Nanobody mutations at the interface with a bacterial RelE/ParE toxin

A lysine projects from a helix in the middle of this binding site, offering both a charged tip and a long hydrocarbon stem. It belongs to the target, a bacterial RelE/ParE family toxin from a type II toxin-antitoxin system, and the binder was a nanobody (VHH). All structures and binding effects described here were computed rather than measured, and they may be mistaken.

Target sequence: MVQVHISRPAEADLEHIFAVSLERWGEDGRARYLALVKAAFHAIASDPKGPTTRDRSALLAGTRSLHLRHVPGDHRVRDPVHVIFYRAGRASVEIVRVLHERMDPGDHLPRPSSRRRARRR

Starting nanobody: QVQLQESGGGLVQPGGSLRLSCAASGFTIGKYSVSWVRQAPGEGREWVSDIWRIASLKYYADSVKGRFTIARDNVKNTLYLLMDSLKSDDTAVYYCARAGDEYSFPINFAYWGQGTQVTVSS

Predicted complex (target, then binder):
Amino acid sequence: MVQVHISRPAEADLEHIFAVSLERWGEDGRARYLALVKAAFHAIASDPKGPTTRDRSALLAGTRSLHLRHVPGDHRVRDPVHVIFYRAGRASVEIVRVLHERMDPGDHLPRPSSRRRARRR
Amino acid sequence: QVQLQESGGGLVQPGGSLRLSCAASGFTIGKYSVSWVRQAPGEGREWVSDIWRIASLKYYADSVKGRFTIARDNVKNTLYLLMDSLKSDDTAVYYCARAGDEYSFPINFAYWGQGTQVTVSS
């Protein structure tokens, strides 16, 4: 099982998602959504190119996604709406974003030129 | 160098309480996701609880939820596991563990303590 790294944008996404989950469903509901997200990261780490994942290279080279509705098991979360975007490497996966299913991922994924700009800083 | 050292284990009766400590050195405990993992005799390792770097979110295995509390003290650089209403099934060596770097999610762990024995016997 490979390491899972959470990018800073994905960390911010998760903080927002869990704040909304707490407000909407209380601490028990947030705990269930936490369990679902952890199960999703485990599934990605165990099989980064598994059958429930999608190739998203058209958006950003090497990028894949997993919709939380496709995470196996009893997660006790009704109608999960988030999609995990990640990149798979040899020894690790990087969680790039965690976006609502209605968001346009092209507007929210890092562009190749943003990496060159961040490096130059 | 990264080190984790557990303490606070011991022999308790069913229904009793213990507080485990995990002293961290070589890193700032508040900047990482950290976990408790236990191993009963002849069993595999069982995840118990996490405290995530992300908003210090706490998460528990169903078997311990409502009985165990994870906490950390950034001043003492120490992770805690407060265990109440202990059962014989809680008998295990308890380890604290950290993933590889600040951005690593606690699924697999690069750094482990030596463990502290908890024994719950009637």
């Amino acid at each position: 099982m490979v390491q899972v790294h959470i990018s800073r944008p994905a960390e911010a996404d998760l903080e927002h998602i869990f704040a909304v989950s707490l407000e909407r469903w209380g601490e028990d509901g947030r705990a269930r959504y936490l369990a679902l997200v952890k199960a999703a990261f485990h599934a990605i780490a165990s099989d980064p190119k598994g059958p429930t994942t999608r190739d998203r290279s058209a958006l950003l080279a090497g990028t894949r996604s997993l919709h939380l509705r496709h995470v196996p098991g009893d997660h006790r979360v009704r109608d999960p709406v988030h999609v995990i975007f990640y990149r798979a490497g040899r020894a690790s996966v990087e969680i790039v974003r965690v976006l609502h299913e209605r968001m346009d991922p092209g507007d929210h994924l890092p562009r190749p030129s943003s990496r060159r700009r961040a490096r130059r800083r | 160098q990264v080190q984790l050292q557990e303490s606070g284990g011991g022999l308790v009766q069913p229904g009793g309480s213990l507080r485990l400590s995990c002293a961290a050195s070589g890193f700032t405990i508040g900047k990482y996701s950290v976990s408790w993992v236990r191993q009963a005799p002849g069993e595999g390792r069982e995840w118990v609880s996490d405290i995530w770097r992300i908003a210090s979110l706490k998460y528990y295995a169903d078997s311990v939820k409502g009985r165990f509390t994870i906490a950390r003290d950034n001043v003492k650089n120490t992770l805690y596991l407060l265990m109440d209403s202990l059962k014989s099934d809680d008998t295990a060596v308890y380890y604290c563990a950290r993933a590889g770097d600040e951005y690593s999610f606690p699924i697999n762990f690069a750094y482990w303590g030596q463990g502290t024995q908890v024994t719950v016997s009637s």

Residues are numbered sequentially along each chain, without an antibody numbering scheme. In the starting model, that lysine, target Lys38, formed a salt bridge with binder Asp50 and lay against binder Trp47, Tyr59 and Phe105. The nanobody's CDR2 loop covered the target's helices, while CDR3 ran along its N-terminal strand. Each variant was made from, and compared with, the best design so far, called the reference. All mutations were in the binder.

1. A55L enlarged a CDR2 alanine that only grazed target Glu15. The mutation was predicted to be beneficial and entered the reference. Leu55 rested against Glu15, and binder Tyr59 gained contact with target Leu34. The longer side chain probably reached the hydrocarbon portion of the glutamate.

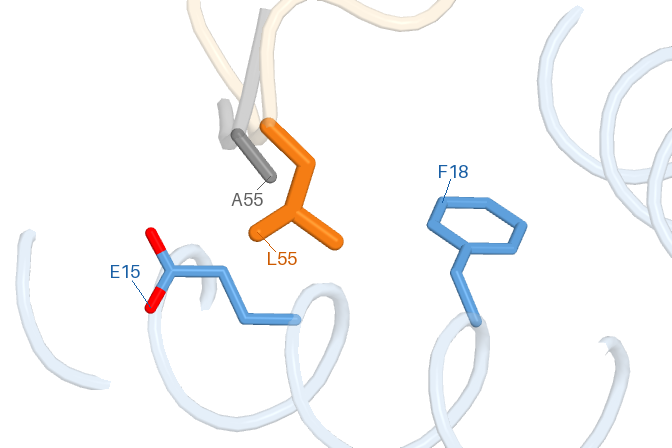
A55L is shown with the old side chain in gray, the new one in orange, and target Glu15 and Phe18 in blue. Dashes in these pictures mark polar contacts in a single prediction; the text goes by what most predictions agree on, which may be fewer bonds.

2. I107T replaced a CDR3 isoleucine lying against target Val4 and His42. This variant underperformed in silico. Thr107 kept both neighbors, so the contacts alone did not explain the result, although a smaller, more polar residue may suit this partly hydrophobic spot less well.

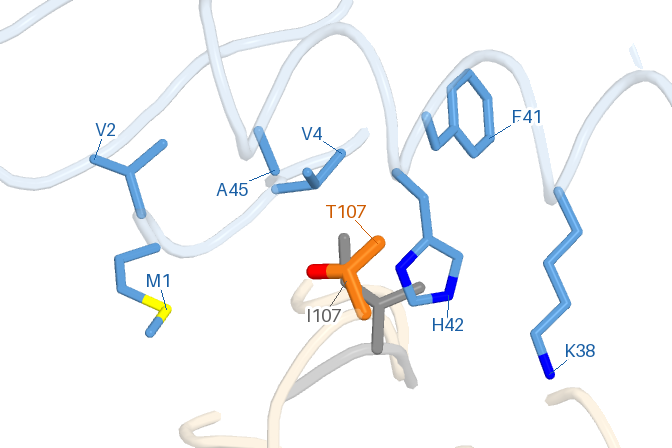
I107T is shown among target residues including Met1, Val4, Phe41 and His42.

3. L57V shortened a CDR2 leucine nestled against target Phe18, Arg30 and Leu34. The change was expected to reduce affinity. Val57 reached only Leu34, and binder Tyr59 lost its own contact with that residue. Valine was apparently too short to span the patch.

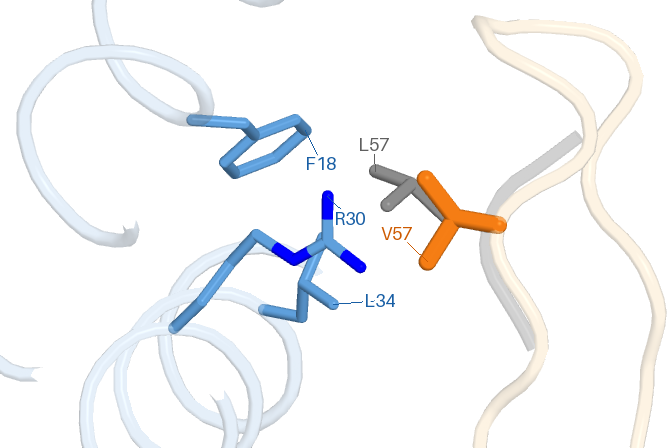
L57V is shown with target Phe18, Arg30 and Leu34.

4. P106K put lysine in place of a CDR3 proline that just brushed target Lys38. It was computed to be strongly unfavorable. No reliable binding arrangement emerged, leaving no contacts to interpret. Charge repulsion was possible, as was a change in loop shape, because proline restricts the backbone.

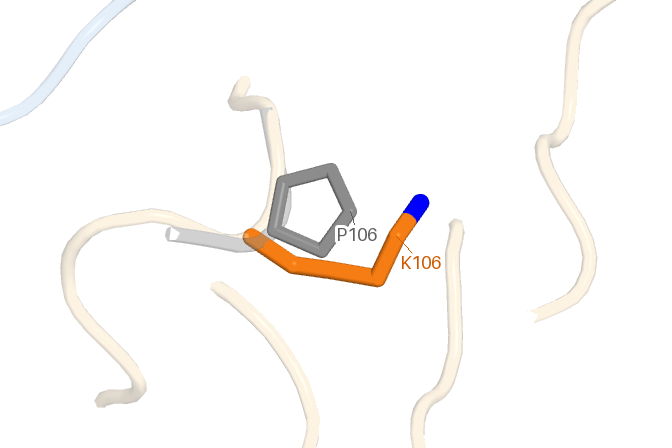
P106K is shown with no target residue near enough to draw.

5. S104L exchanged a CDR3 serine that hydrogen-bonded to target His5. The variant came out behind in the prediction. Leu104 leaned on target Gln3 and His5 without the hydrogen bond, and binder Trp47 gained contact with target Lys38. A bulky, wholly nonpolar group may fit poorly beside these polar strand residues.

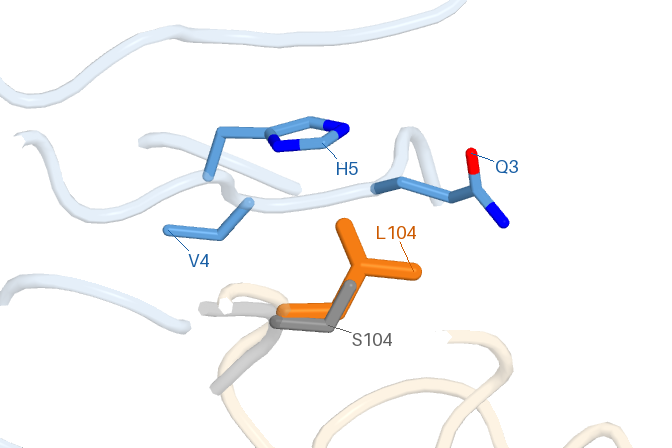
S104L is shown beside target Gln3, Val4 and His5.

6. Y59W enlarged the CDR2 aromatic residue covering target Leu34, Ala35 and Lys38. The mutation was predicted to be deleterious. Trp59 touched the same residues, so the contacts offered no clear explanation. The larger ring found no additional partner.

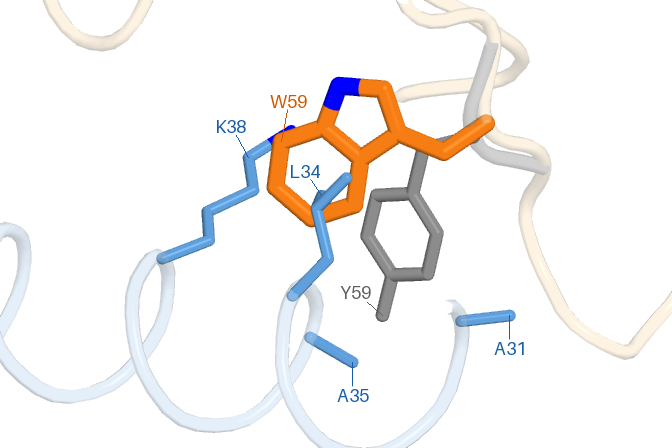
Y59W is shown with target Ala31, Leu34, Ala35 and Lys38.

7. V34M altered a CDR1 valine that had no persistent contact with the target. The variant outperformed the reference in silico and replaced it, now carrying A55L+V34M. Binder Met34 also stayed off the target. Better packing within the nanobody was a possible cause, but the interface gave no evidence for it.

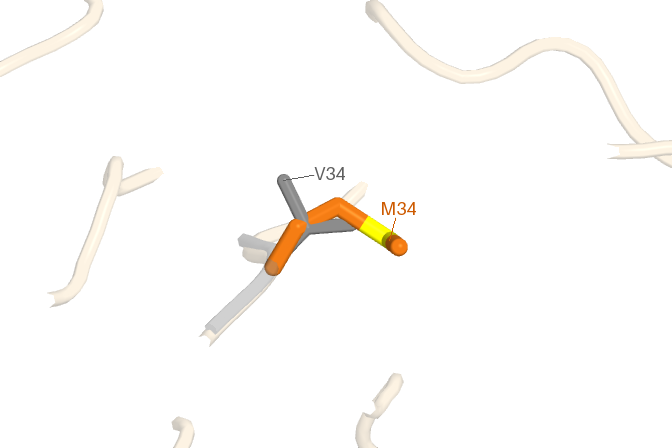
V34M is shown with no target residue within drawing range.

8. R53H changed a CDR2 arginine that formed a salt bridge with target Glu11 while sitting near the similarly charged target Arg8. A large reduction in affinity was predicted. His53 still hydrogen-bonded to Glu11, but histidine is shorter and mostly uncharged at neutral pH. The salt bridge was probably worth more than any relief from repulsion.

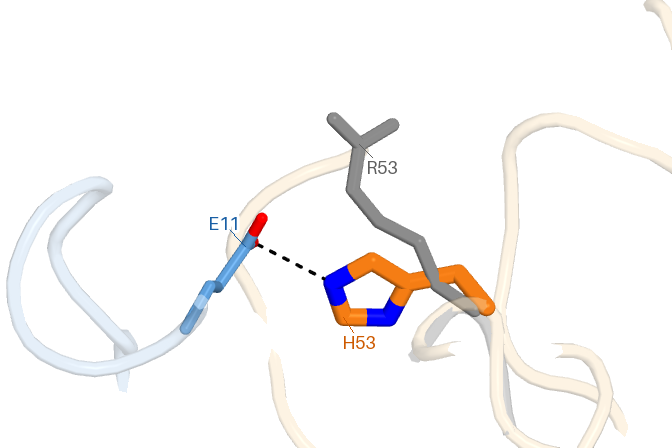
R53H is shown with target Glu11.

9. S56G removed the side chain of a CDR2 serine with no lasting target contact. The effect was predicted to be neutral, and the reference kept serine. Gly56 also had no stable partner, suggesting that this side chain mattered little.

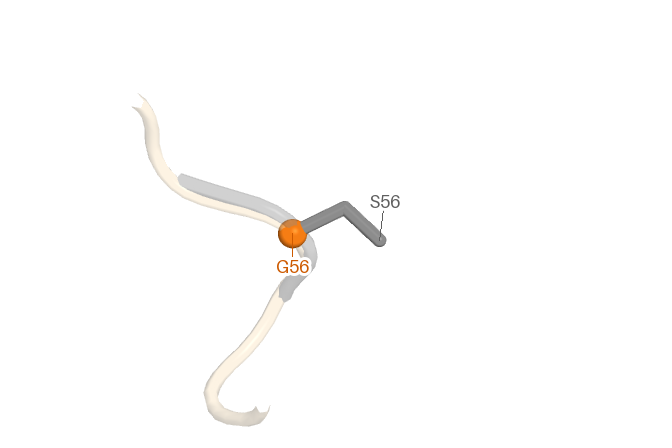
S56G is shown without target residues, none being close enough to draw.

10. F105E placed a charge at a CDR3 phenylalanine that sat among target Val4, Ile6, Lys38 and Phe41 and shared a backbone hydrogen bond with Val4. The variant came out far behind in the prediction and could not be placed on the target with confidence. Burying a carboxylate in this largely hydrophobic pocket would probably be costly, even with a lysine nearby.

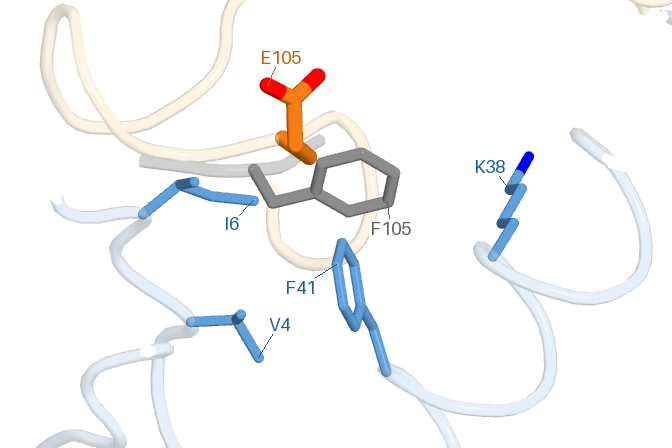
F105E is shown with target Val4, Ile6, Lys38 and Phe41.

11. I54R+Y59N+F105G changed CDR2 and CDR3 together. Binder Ile54 had touched target Glu11 and Leu14, binder Tyr59 had covered target Ala35 and Lys38, and binder Phe105 had filled its pocket. The combination was computed to be highly unfavorable. Arg54 formed a salt bridge with Glu11 but approached target Arg8, Asn59 touched target Leu34, and Gly105 kept only the backbone hydrogen bond. Among other shifts, binder Trp52 left target Phe18 for Ile6 and Phe41. Lost hydrophobic packing was a plausible cause, though no single mutation could be blamed.

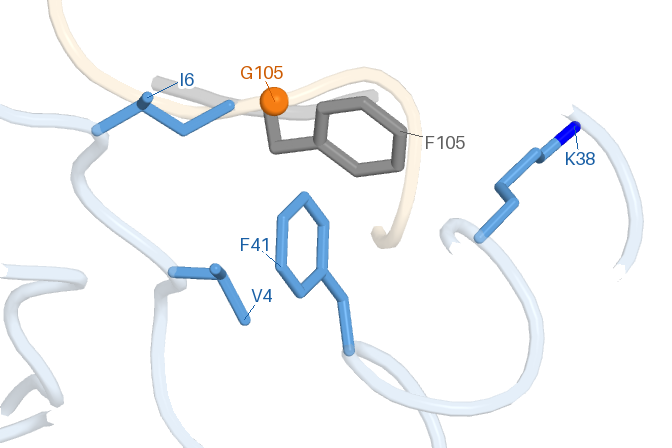
F105G is shown with target Val4, Ile6, Lys38 and Phe41.

12. L57R+Y59R+I107E introduced charges across the interface. The leucine had contacted target Phe18, Arg30 and Leu34, the tyrosine target Ala35 and Lys38, and the isoleucine target Met1, Phe41 and His42. This variant underperformed severely in silico and yielded no dependable model of the complex. Charged groups probably suited these packing positions poorly, but their separate effects remained unknown.

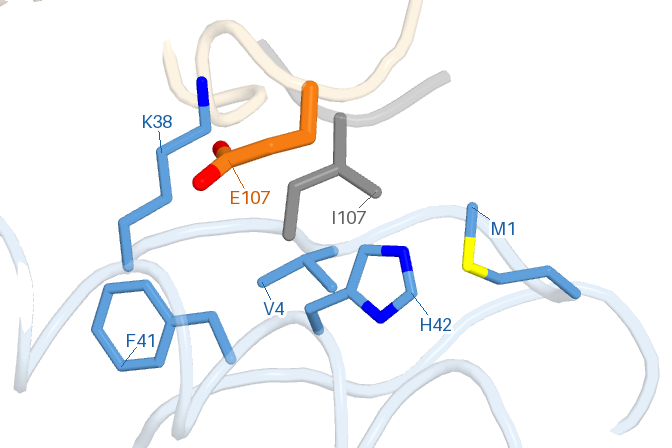
I107E is shown overlaid on the reference pose, with target Met1, Val4, Lys38, Phe41 and His42.

13. P106T substituted threonine for the CDR3 proline at the edge of target Lys38. It was predicted to be strongly deleterious. Thr106 made similarly faint contact, while binder Tyr103 lost a hydrogen bond to target Arg8 and binder Asp101 gained one to target His5. Since an uncharged replacement also fared poorly, proline's control of the backbone seemed more important than charge.

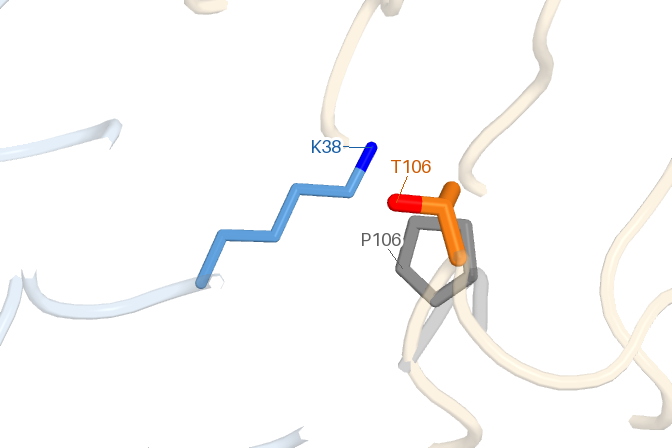
P106T is shown beside target Lys38.

14. L55G removed the CDR2 leucine side chain resting on target Glu15. The mutation was expected to reduce affinity sharply. Gly55 hardly reached Glu15, although binder Asp101 gained contact with target His5. Together with A55L, this suggested that side-chain reach mattered here, and glycine may also have loosened the loop.

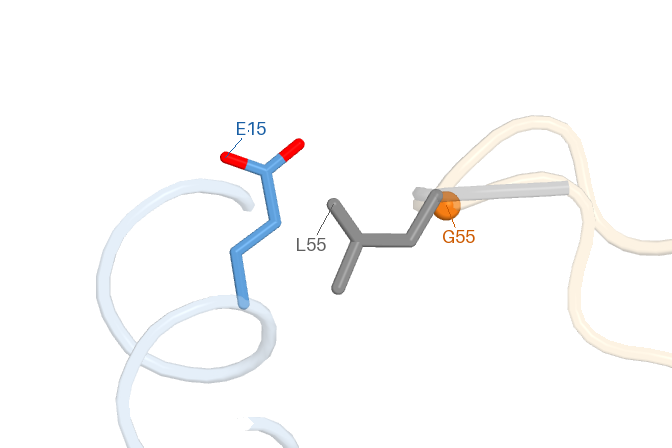
L55G is shown with target Glu15.

15. D101T+F105Y+N108L altered CDR3. The aspartate had skimmed target His5, the phenylalanine had occupied its pocket, and the asparagine had hydrogen-bonded to the backbone of target Met1 and Val2. In the prediction, the variant came out behind. Thr101 remained peripheral. Tyr105 kept the backbone pairing, hydrogen-bonded to target Lys38 and traded target Ile6 for His42. Leu108 lay against target Met1, Val2 and Gln3 without the hydrogen bonds, and binder Trp52 exchanged target Phe18 for Phe41. Either the lost bonds or the altered pocket fit could have contributed.

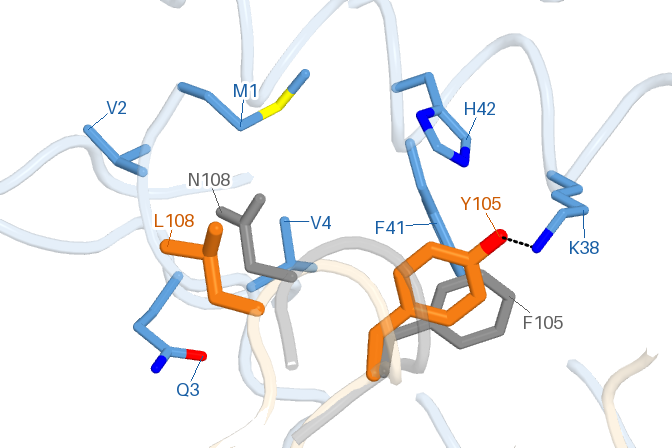
F105Y and N108L are shown with target residues including Met1, Val2, Val4, Lys38 and Phe41.

16. G100S added a side chain to a CDR3 glycine in marginal contact with target Gln3. The change was computed to be unfavorable, even though Ser100 formed a hydrogen bond with Gln3. The contacts did not explain this, but a new hydrogen bond may fail to repay the cost of stripping water from its partners.

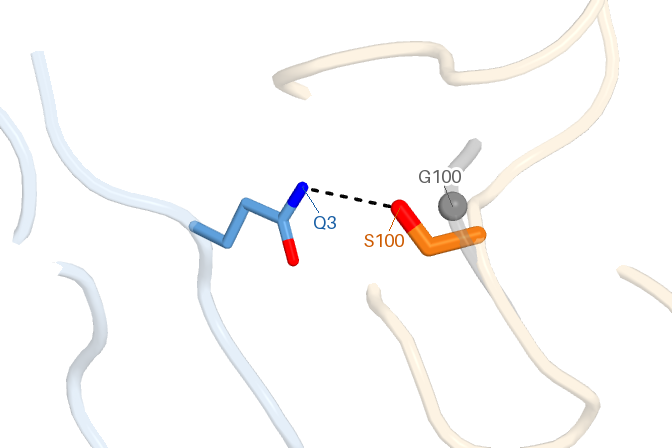
G100S is shown with target Gln3.

17. P106E introduced a negative charge where the CDR3 proline lightly touched target Lys38. The variant underperformed by a wide margin in silico. Glu106 formed a salt bridge with Lys38, but binder Asn108 lost its hydrogen bond to the backbone of target Met1. Positive, neutral and negative replacements had now all fared poorly, supporting a structural role for proline.

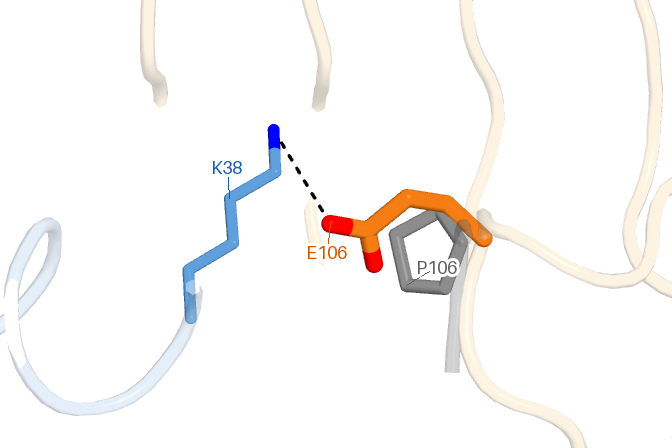
P106E is shown beside target Lys38.

18. K58I+G100A+S104T changed a CDR2 lysine grazing target Leu34, the CDR3 glycine near target Gln3, and the serine hydrogen-bonded to target His5. The combination was expected to enhance affinity and became the reference. Ile58 and Ala100 remained marginal contacts, while Thr104 gave up the His5 bond and settled against Gln3. Binder Trp47 gained contact with target Lys38 and His42. Target Arg8 no longer sat close to binder Arg53 or hydrogen-bonded to binder Tyr103. Added packing and reduced repulsion may have helped, but no mutation could be credited individually.

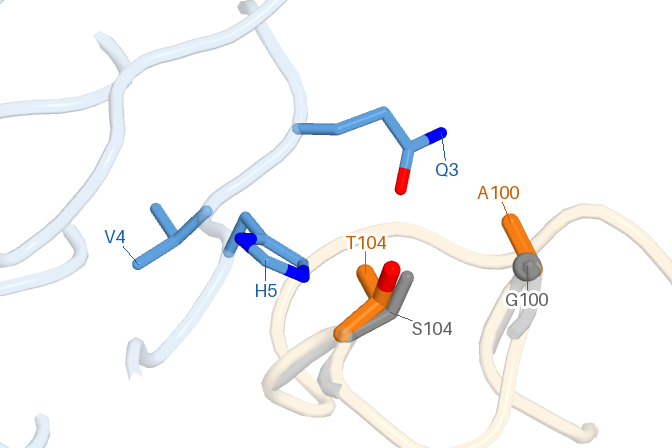
S104T and G100A are shown with target Gln3, Val4 and His5.

The best design carried V34M+A55L+K58I+G100A+S104T. It came out far ahead of the starting nanobody in the prediction, with a confidently modelled interface.

Final nanobody: QVQLQESGGGLVQPGGSLRLSCAASGFTIGKYSMSWVRQAPGEGREWVSDIWRILSLIYYADSVKGRFTIARDNVKNTLYLLMDSLKSDDTAVYYCARAADEYTFPINFAYWGQGTQVTVSS

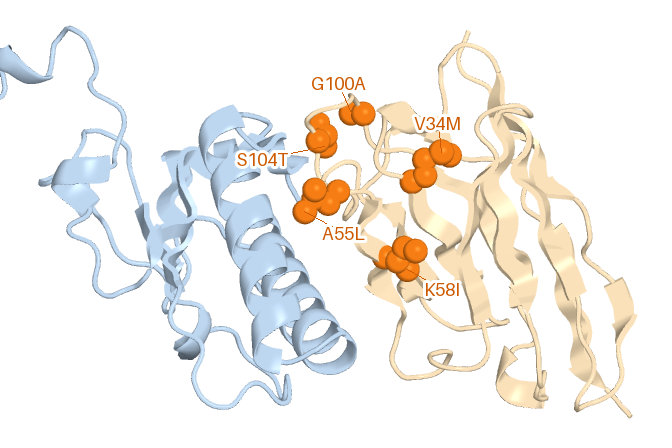
The final complex is shown with the target in pale blue, the binder in pale orange, and the side chains that differ from the start as orange spheres.

Along the target's N-terminal strand, the predictions favored a CDR3 that paired backbone to backbone, with binder Tyr103 against target Ile6 and binder Phe105 against target Val4. The preferred loop had Phe105 filling the hydrophobic pocket, Pro106 probably holding its shape, a hydrophobic Ile107, and Asn108 hydrogen-bonding to the target's backbone. Serine or threonine served at binder position 104, where the hydrogen bond to target His5 appeared dispensable.

Over the helices, the predictions favored a positively charged binder Arg53 facing target Glu11, leucines long enough to reach the surface at binder positions 55 and 57, and tyrosine at 59. Binder Ile54 added packing but was never varied alone. Binder Trp47, Trp52 and Asp50 surrounded target Lys38 and were never mutated, while binder Met34 was preferred without any steady target contact.

The predictions argued against replacing the proline, shrinking or charging the hydrophobic contact residues, and adding the bulk of Trp59 or Leu104 to the binder. A new hydrogen bond or salt bridge was not enough in itself to improve predicted affinity.